The binder, a nanobody, covered a mostly helical surface on an ArnR1-like winged helix-turn-helix protein from a Candidatus Bathyarchaeota archaeon, where hydrophobic side chains lie among charged ones. All structures and binding outcomes here were computed, and none was measured.

Target sequence: MAVNKSSGNSHRGRLDIISDILEASRRKVRKTQLMYRCNLSFKQVEHYLGFLLERKLLCHVDGDPCTFKITSKGERFLQAYKSLLRLMG

Starting binder: QVQLQESGGGLVQAGGSLRLSCAASGRTSSLFAMGWFRQAPGKEREFVAAVLLETGRTYYADSVKGRFTISRDNAKNTVFLQMNSLKPEDTAVYYCAGRELSISIDDIIARFYWGKGTQVTVSS

Backbone model:
Amino acid sequence: MAVNKSSGNSHRGRLDIISDILEASRRKVRKTQLMYRCNLSFKQVEHYLGFLLERKLLCHVDGDPCTFKITSKGERFLQAYKSLLRLMG
Amino acid sequence: QVQLQESGGGLVQAGGSLRLSCAASGRTSSLFAMGWFRQAPGKEREFVAAVLLETGRTYYADSVKGRFTISRDNAKNTVFLQMNSLKPEDTAVYYCAGRELSISIDDIIARFYWGKGTQVTVSS
């Protein structure tokens, strides 16, 4: 019946962090906003942004290298991740 | 590909305990979760328990909460289901499941992998 989500940001796995970043980027978002909203260090945000841009889950907007938004591929990841988690309970 | 191998099933009296194991082999690095489902005769397969391999976060069906415990080994390629206070209604084939989610340059890959199942029979 109930699935207990026991973790806050300090116990997140890589896919949880990716999910948080992509959710926060449904509207265009700046790097520093991602750090605050997703509880990420500078090193973490640089790592995940690099990965997400390379894999095209996230893109730059407005010709600005510091502003980001989720792509359609990123939306497909969120749908897949949520679907797999739902099957656990 | 990922292969899952269960062990530890058998016959046990009500109130007893069993410990199931599931070993994953092959391309296991893309698995983010492993767990257990069960299917009794004439019923649909139902979720029992799961663990996220990176974080150790666990999930349980209400019907087993407090009696069953899922855990994983240090290498994160084997999971265990400790089943205590067993009841006749726990009788089922127990299937190990693995959940892949990977992000390639071209696509998102989301898959389930299933073991062959192991019979657990709880007699009164």
């Amino acid at each position: 019946m109930a699935v207990n989500k026991s973790s806050g940001n300090s116990h997140r796995g890589r896919l949880d962090i990716i999910s948080d970043i992509l959710e926060a980027s449904r509207r265009k978002v700046r790097k520093t906003q991602l750090m605050y909203r997703c509880n990420l260090s500078f090193k973490q945000v640089e790592h995940y942004l690099g990965f997400l841009l390379e894999r095209k889950l996230l893109c730059h907007v407005d010709g600005d290298p510091c502003t980001f938004k989720i792509t359609s591929k990123g939306e497909r990841f969120l749908q897949a991740y949520k679907s797999l988690l739902r099957l656990m309970g | 590909q990922v292969q899952l191998q269960e062990s530890g099933g058998g016959l046990v009296q009500a109130g007893g305990s069993l410990r199931l194991s599931c070993a994953a082999s092959g391309r296991t690095s893309s698995l983010f979760a492993m767990g257990w489902f069960r299917q009794a005769p004439g019923k649909e397969r139902e979720f029992v328990a799961a663990v996220l391999l990176e974080t150790g976060r666990t999930y349980y069906a209400d019907s087993v909460k407090g009696r069953f415990t899922i855990s994983r080994d240090n290498a994160k390629n084997t999971v265990f289901l400790q089943m205590n206070s067993l009841k006749p209604e726990d009788t089922a084939v127990y299937y190990c499941a693995g959940r892949e989610l990977s992000i390639s340059i071209d696509d998102i890959i989301a898959r389930f992998y299933w073991g062959k199942g192991t019979q657990v029979t709880v007699s009164s």

Numbering is sequential along each chain rather than by an antibody scheme. Substitutions were always in the binder, and each variant was built on and compared with the current best design, the incumbent.

The first variant paired R to K at position 57 (CDR2) with I to R at position 103 (CDR3). R57 had grazed target K5 and S7, while I103 had nestled against target F51, R55, L57 and F77. The predicted outcome was a large loss of binding, and the variant could not be placed reliably. Forcing a charge into that largely hydrophobic pocket was the likelier cause.

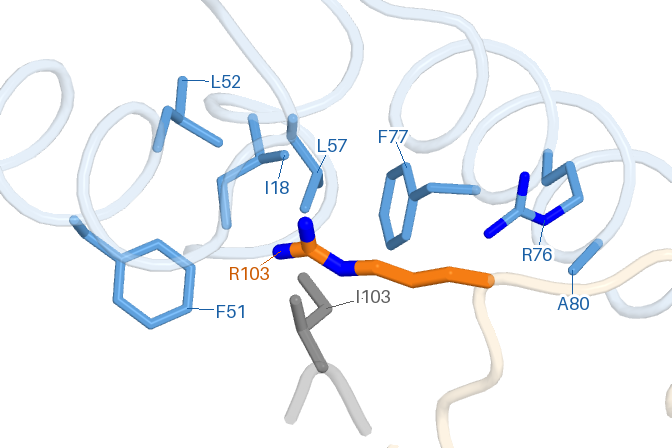
I to R at position 103, overlaid on the earlier pose, with the old side chain gray, the new one orange and target residues, including F51, L57 and F77, blue. The close-ups each come from a single predicted structure, whose polar contacts are dashed; the text counts only contacts that most of the models share.

Next came R to F at position 99 (CDR3), where arginine had touched target L84 and L87 and hydrogen-bonded to the L84 backbone. Bottom line: improved predicted binding, and a new incumbent. F99 gave up the hydrogen bond but still lay against L84, suggesting that this leucine-rich patch suited a nonpolar ring better than a charge.

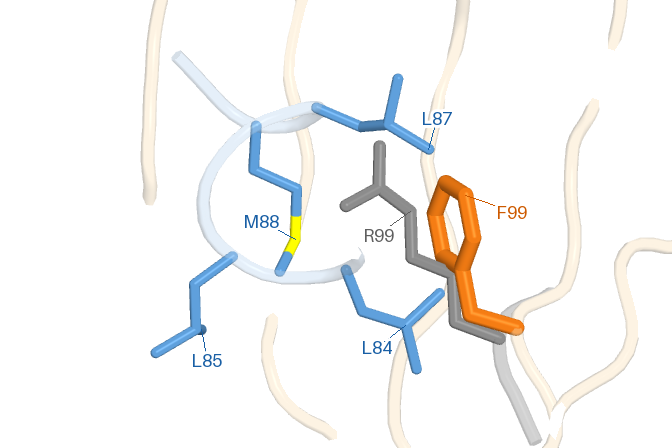
R to F at position 99, with target L84, L85, L87 and M88.

Another variant combined R to G at position 57, I to T at 105 and I to V at 108. R57 had brushed target K5 and H11; in CDR3, I105 had met target R55, and I108 target K73 and F77. Modelled affinity moved downward. V108 kept its partners, but G57 lost touch, and T105 retained only its backbone hydrogen bond to K73. The reduced side-chain contact at 57 or 105 may have been responsible.

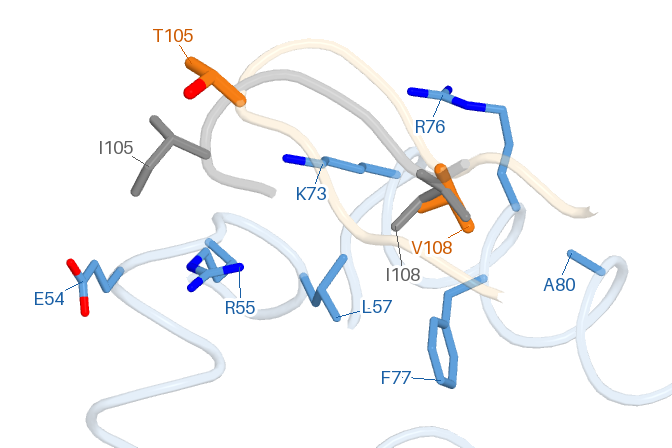
I to V at position 108 and I to T at 105, with target R55, K73 and F77.

I to V at position 108 was then tried with L to E at 52 (CDR2) and I to L at 105. The old residues had touched target K73 and F77, M88, and R55, respectively. If these were made, binding would probably improve, so all three entered the incumbent. L105 also reached target E54, V108 held its contacts, and binder F32 and F99 picked up target M88. E52 sat near target D16, normally an unfavorable pairing, so the contacts did not clearly explain the gain.

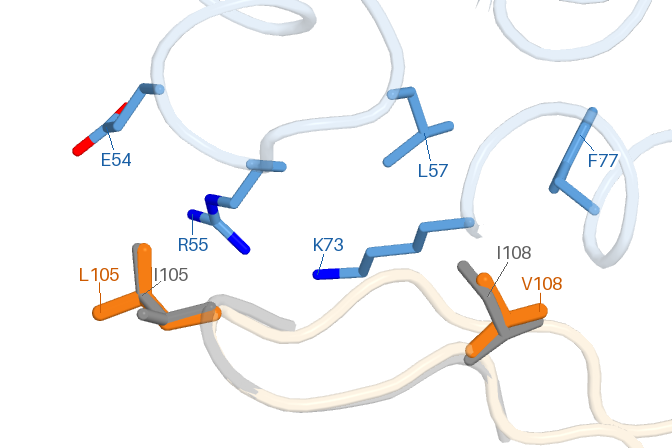
I to L at position 105 and I to V at 108, with target E54, R55, K73 and F77.

Then came A to G at position 33 (CDR1), F to W at 99 and E to M at 100. A33 had touched target M88, F99 had covered L84, L87 and M88, and E100 had skimmed L84. The result was a large loss of predicted binding. G33 lost M88, W99 lost L87, and M100 remained marginal. The bulkier ring or the more flexible glycine may have spoiled a close fit.

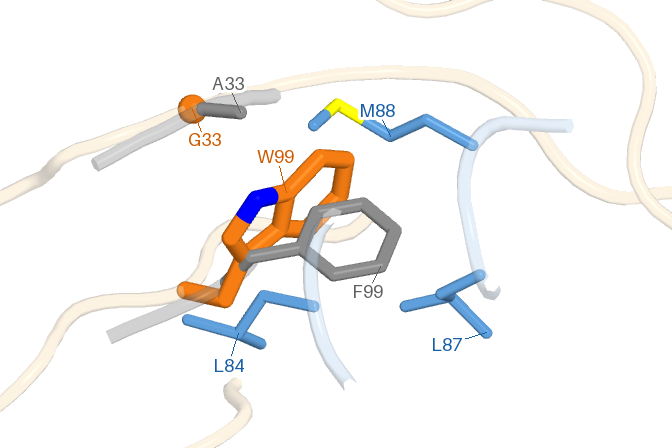
F to W at position 99 and A to G at 33, with target L84, L87 and M88.

F to M at position 32 (CDR1) was paired with L to M at 101 (CDR3). Both old residues had contacted target L15 and Y81, with F32 also reaching L85 and M88, and L101 reaching F77 and L84. The computed verdict was much poorer binding. Both methionines kept L15 and Y81, but M32 traded its other partners for L84, and M101 traded L84 for A80. Shape probably mattered here as well as hydrophobicity.

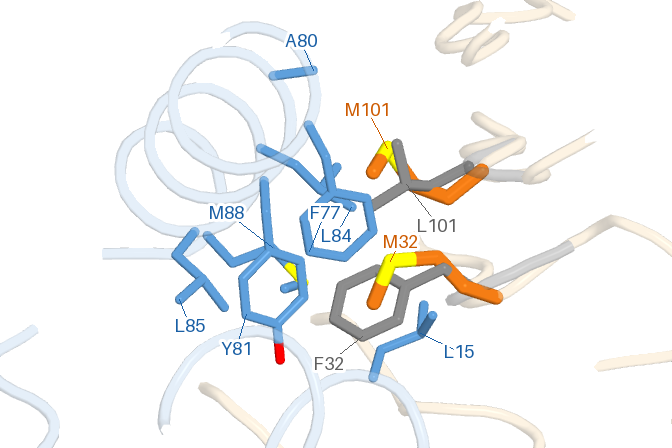
L to M at position 101 and F to M at 32, with target L15, F77, Y81 and L84.

The next variant had D to W at position 107 and V to D at 108. D107 had formed a salt bridge with target R76, and V108 had rested against target K73 and F77. Predicted affinity fell steeply, and no trustworthy binding mode emerged. Removing the ion pair and putting a carboxylate beside an aromatic ring could each have been costly.

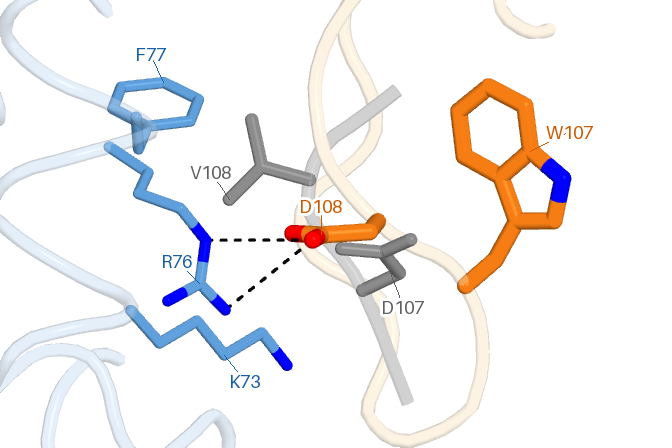
V to D at position 108 and D to W at 107, with target K73, R76 and F77.

D to W at position 107 also appeared with Y to F at 59 and S to A at 104. D107 had paired with target R76, Y59 had touched target M88, and the S104 backbone had hydrogen-bonded to target K73. With these changes, binding would probably be badly compromised. F59 and A104 preserved their interactions while W107 merely grazed K73, making the missing salt bridge the main suspect.

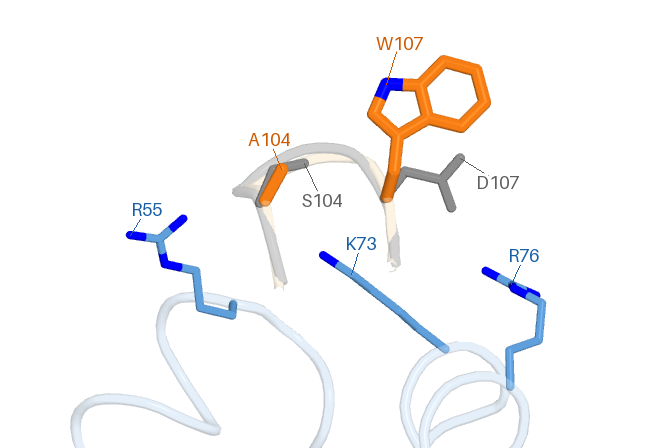
S to A at position 104 and D to W at 107, with target R55, K73 and R76.

A to P at position 110 changed a CDR3 residue in light contact with target A80. The predicted outcome was no real change, and the incumbent stayed. P110 made no lasting contact, consistent with a peripheral position.

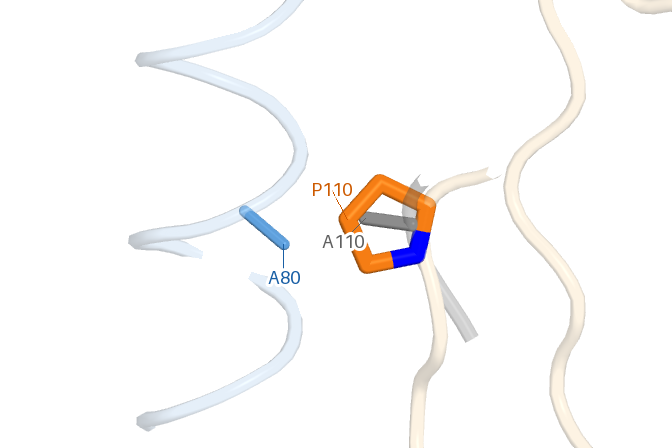
A to P at position 110, with target A80.

L to F at position 105 replaced a residue that touched target E54 and R55 and hydrogen-bonded through its backbone to K73. In short, modelled binding was essentially unaffected, and leucine stayed. F105 made the same contacts, so this edge apparently had room for a ring but did not reward one.

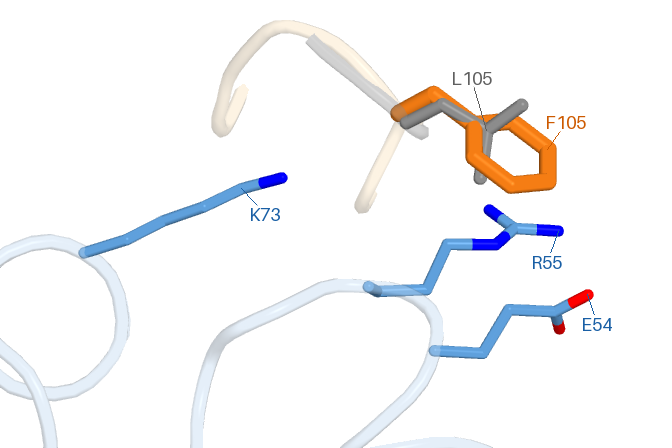
L to F at position 105, with target E54, R55 and K73.

Another variant combined L to I at position 101, I to S at 103 and D to G at 106. L101 had contacted target L15, F77, Y81 and L84, I103 had occupied the pocket by target F51, and D106 had brushed target K73. Computed affinity dropped sharply, leaving no dependable pose. Serine probably filled that pocket poorly, though the other substitutions could have contributed.

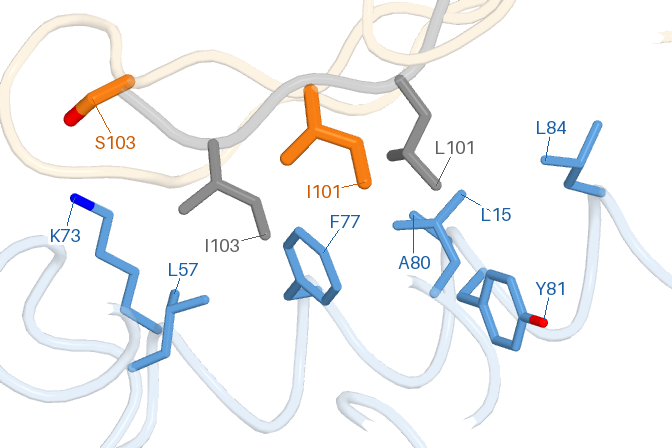
L to I at position 101 and I to S at 103, with target L15, L57, F77 and Y81.

L to I at position 101 was next paired with E to L at 52. L101 had the same partners as before, and E52 had sat near target D16. If both were made, binding would probably suffer. Binder L52 regained target M88, but I101 exchanged L15 and L84 for A80, and binder R57 lost a salt bridge to target D16. Either isoleucine's different branching or the disturbed CDR2 could explain this.

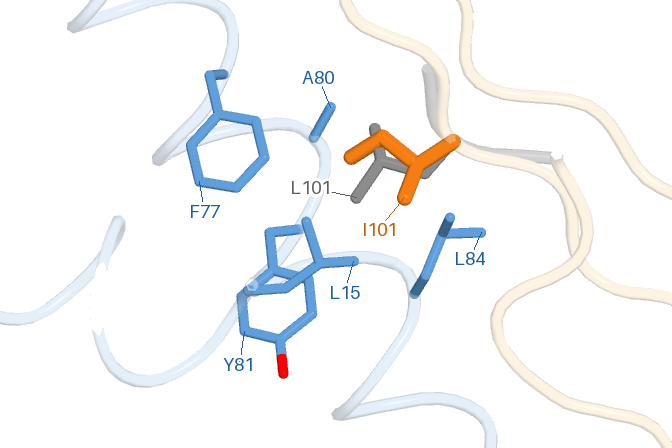
L to I at position 101, with target L15, F77, A80, Y81 and L84.

F to L at position 32 came with T to S at 55. F32 had lain against target L15, Y81, L85 and M88, while T55 had skimmed target H11, R12, G13 and D16. The outcome was a large predicted loss, with no credible placement on the target. Together with the methionine variant, this hinted that position 32 needed its broad ring, although neither change was tested alone.

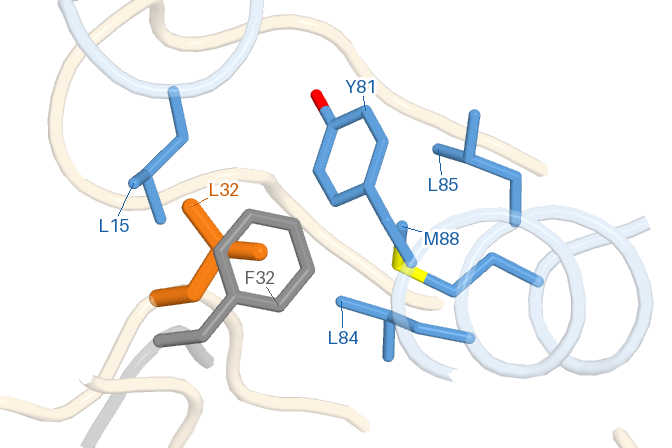
F to L at position 32, with target L15, Y81, L85 and M88.

Then came T to A at position 55, D to E at 107 and V to S at 108. T55 had skimmed the loop around target G13, D107 had paired with target R76, and V108 had met target K73 and F77. The upshot was far poorer predicted binding. E107 and S108 both lost contact, A55 only brushed G13, and binder E54 lost its hydrogen bond to the backbone of target R14. Keeping the charge at 107 was apparently insufficient, at least beside a small polar residue at 108.

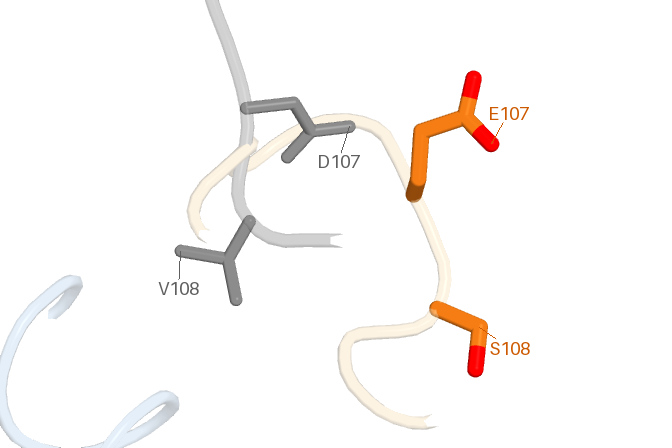
V to S at position 108 and D to E at 107, with the old binder overlaid on the new pose and no target residue near enough to draw.

S to G at position 30 (CDR1) was combined with F to V at 112 (CDR3). S30 had made no persistent contact, whereas F112 had leaned on target L84 and L87. Modelled affinity moved upward, and this variant became the incumbent. G30 stayed clear of the target, V112 only grazed those leucines, and binder F32 shifted from target L85 to L84, while L105 lost target E54. The contacts offered no clear explanation, though less crowding near F99 was possible.

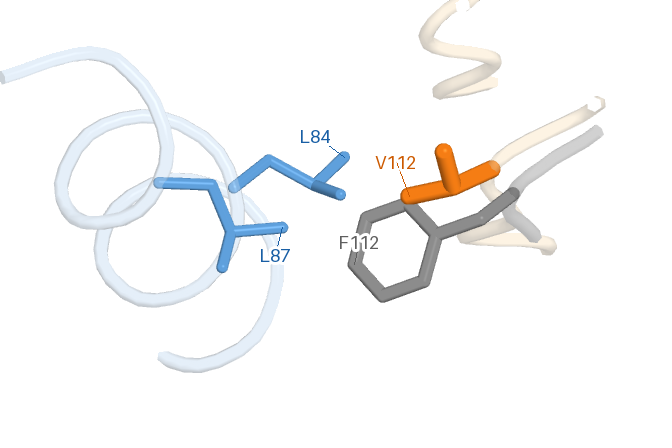
F to V at position 112, with target L84 and L87.

L to I at position 105 altered a residue that touched target R55 and hydrogen-bonded through its backbone to K73. With this reversion, binding would probably be about the same, so the incumbent stayed. I105 kept both interactions, suggesting that the two isomers served equally well here.

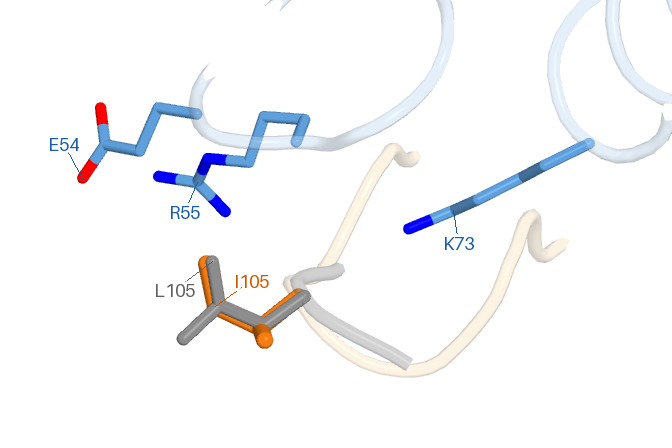
L to I at position 105, with target E54, R55 and K73.

The best design overall carried S to G at position 30, L to E at 52, R to F at 99, I to L at 105, I to V at 108 and F to V at 112. It was predicted to bind far better than the starting design, with a confidently modelled interface.

Final binder: QVQLQESGGGLVQAGGSLRLSCAASGRTSGLFAMGWFRQAPGKEREFVAAVELETGRTYYADSVKGRFTISRDNAKNTVFLQMNSLKPEDTAVYYCAGFELSISLDDVIARVYWGKGTQVTVSS

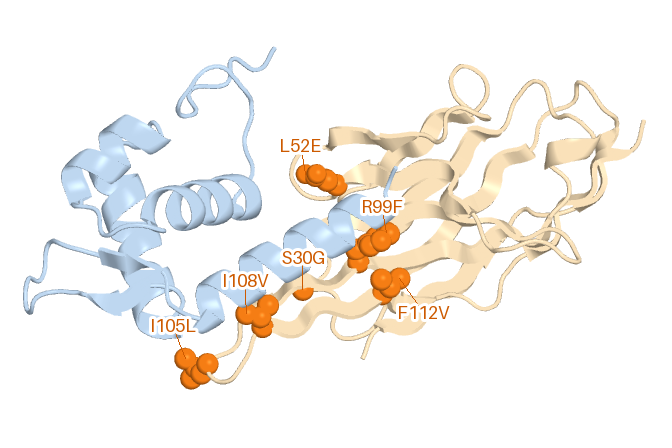
The final complex, with the target pale blue, the binder pale orange and side chains that differ from the start as orange spheres.

The predictions favored well-fitted hydrophobic side chains at the center of this surface: binder F32 and L101 against target L15, Y81 and L84, F99 against target L87 and M88, and I103 in the pocket of target F51, L57 and F77. Around them, they favored a small nonpolar residue at 108 against target F77, aspartate at 107 for target R76, and CDR2 as it stood, with E52 and with R57 bridging to target D16. Position 105 accepted L, I or F, position 110 tolerated proline, and 112 needed no ring.

The changes to avoid were charged or polar residues at 103 and 108, loss of D107, and even conservative swaps at 32 and 101. Those warnings all came from combined substitutions, so they are less certain than the predicted gain from phenylalanine at 99, which was tested alone.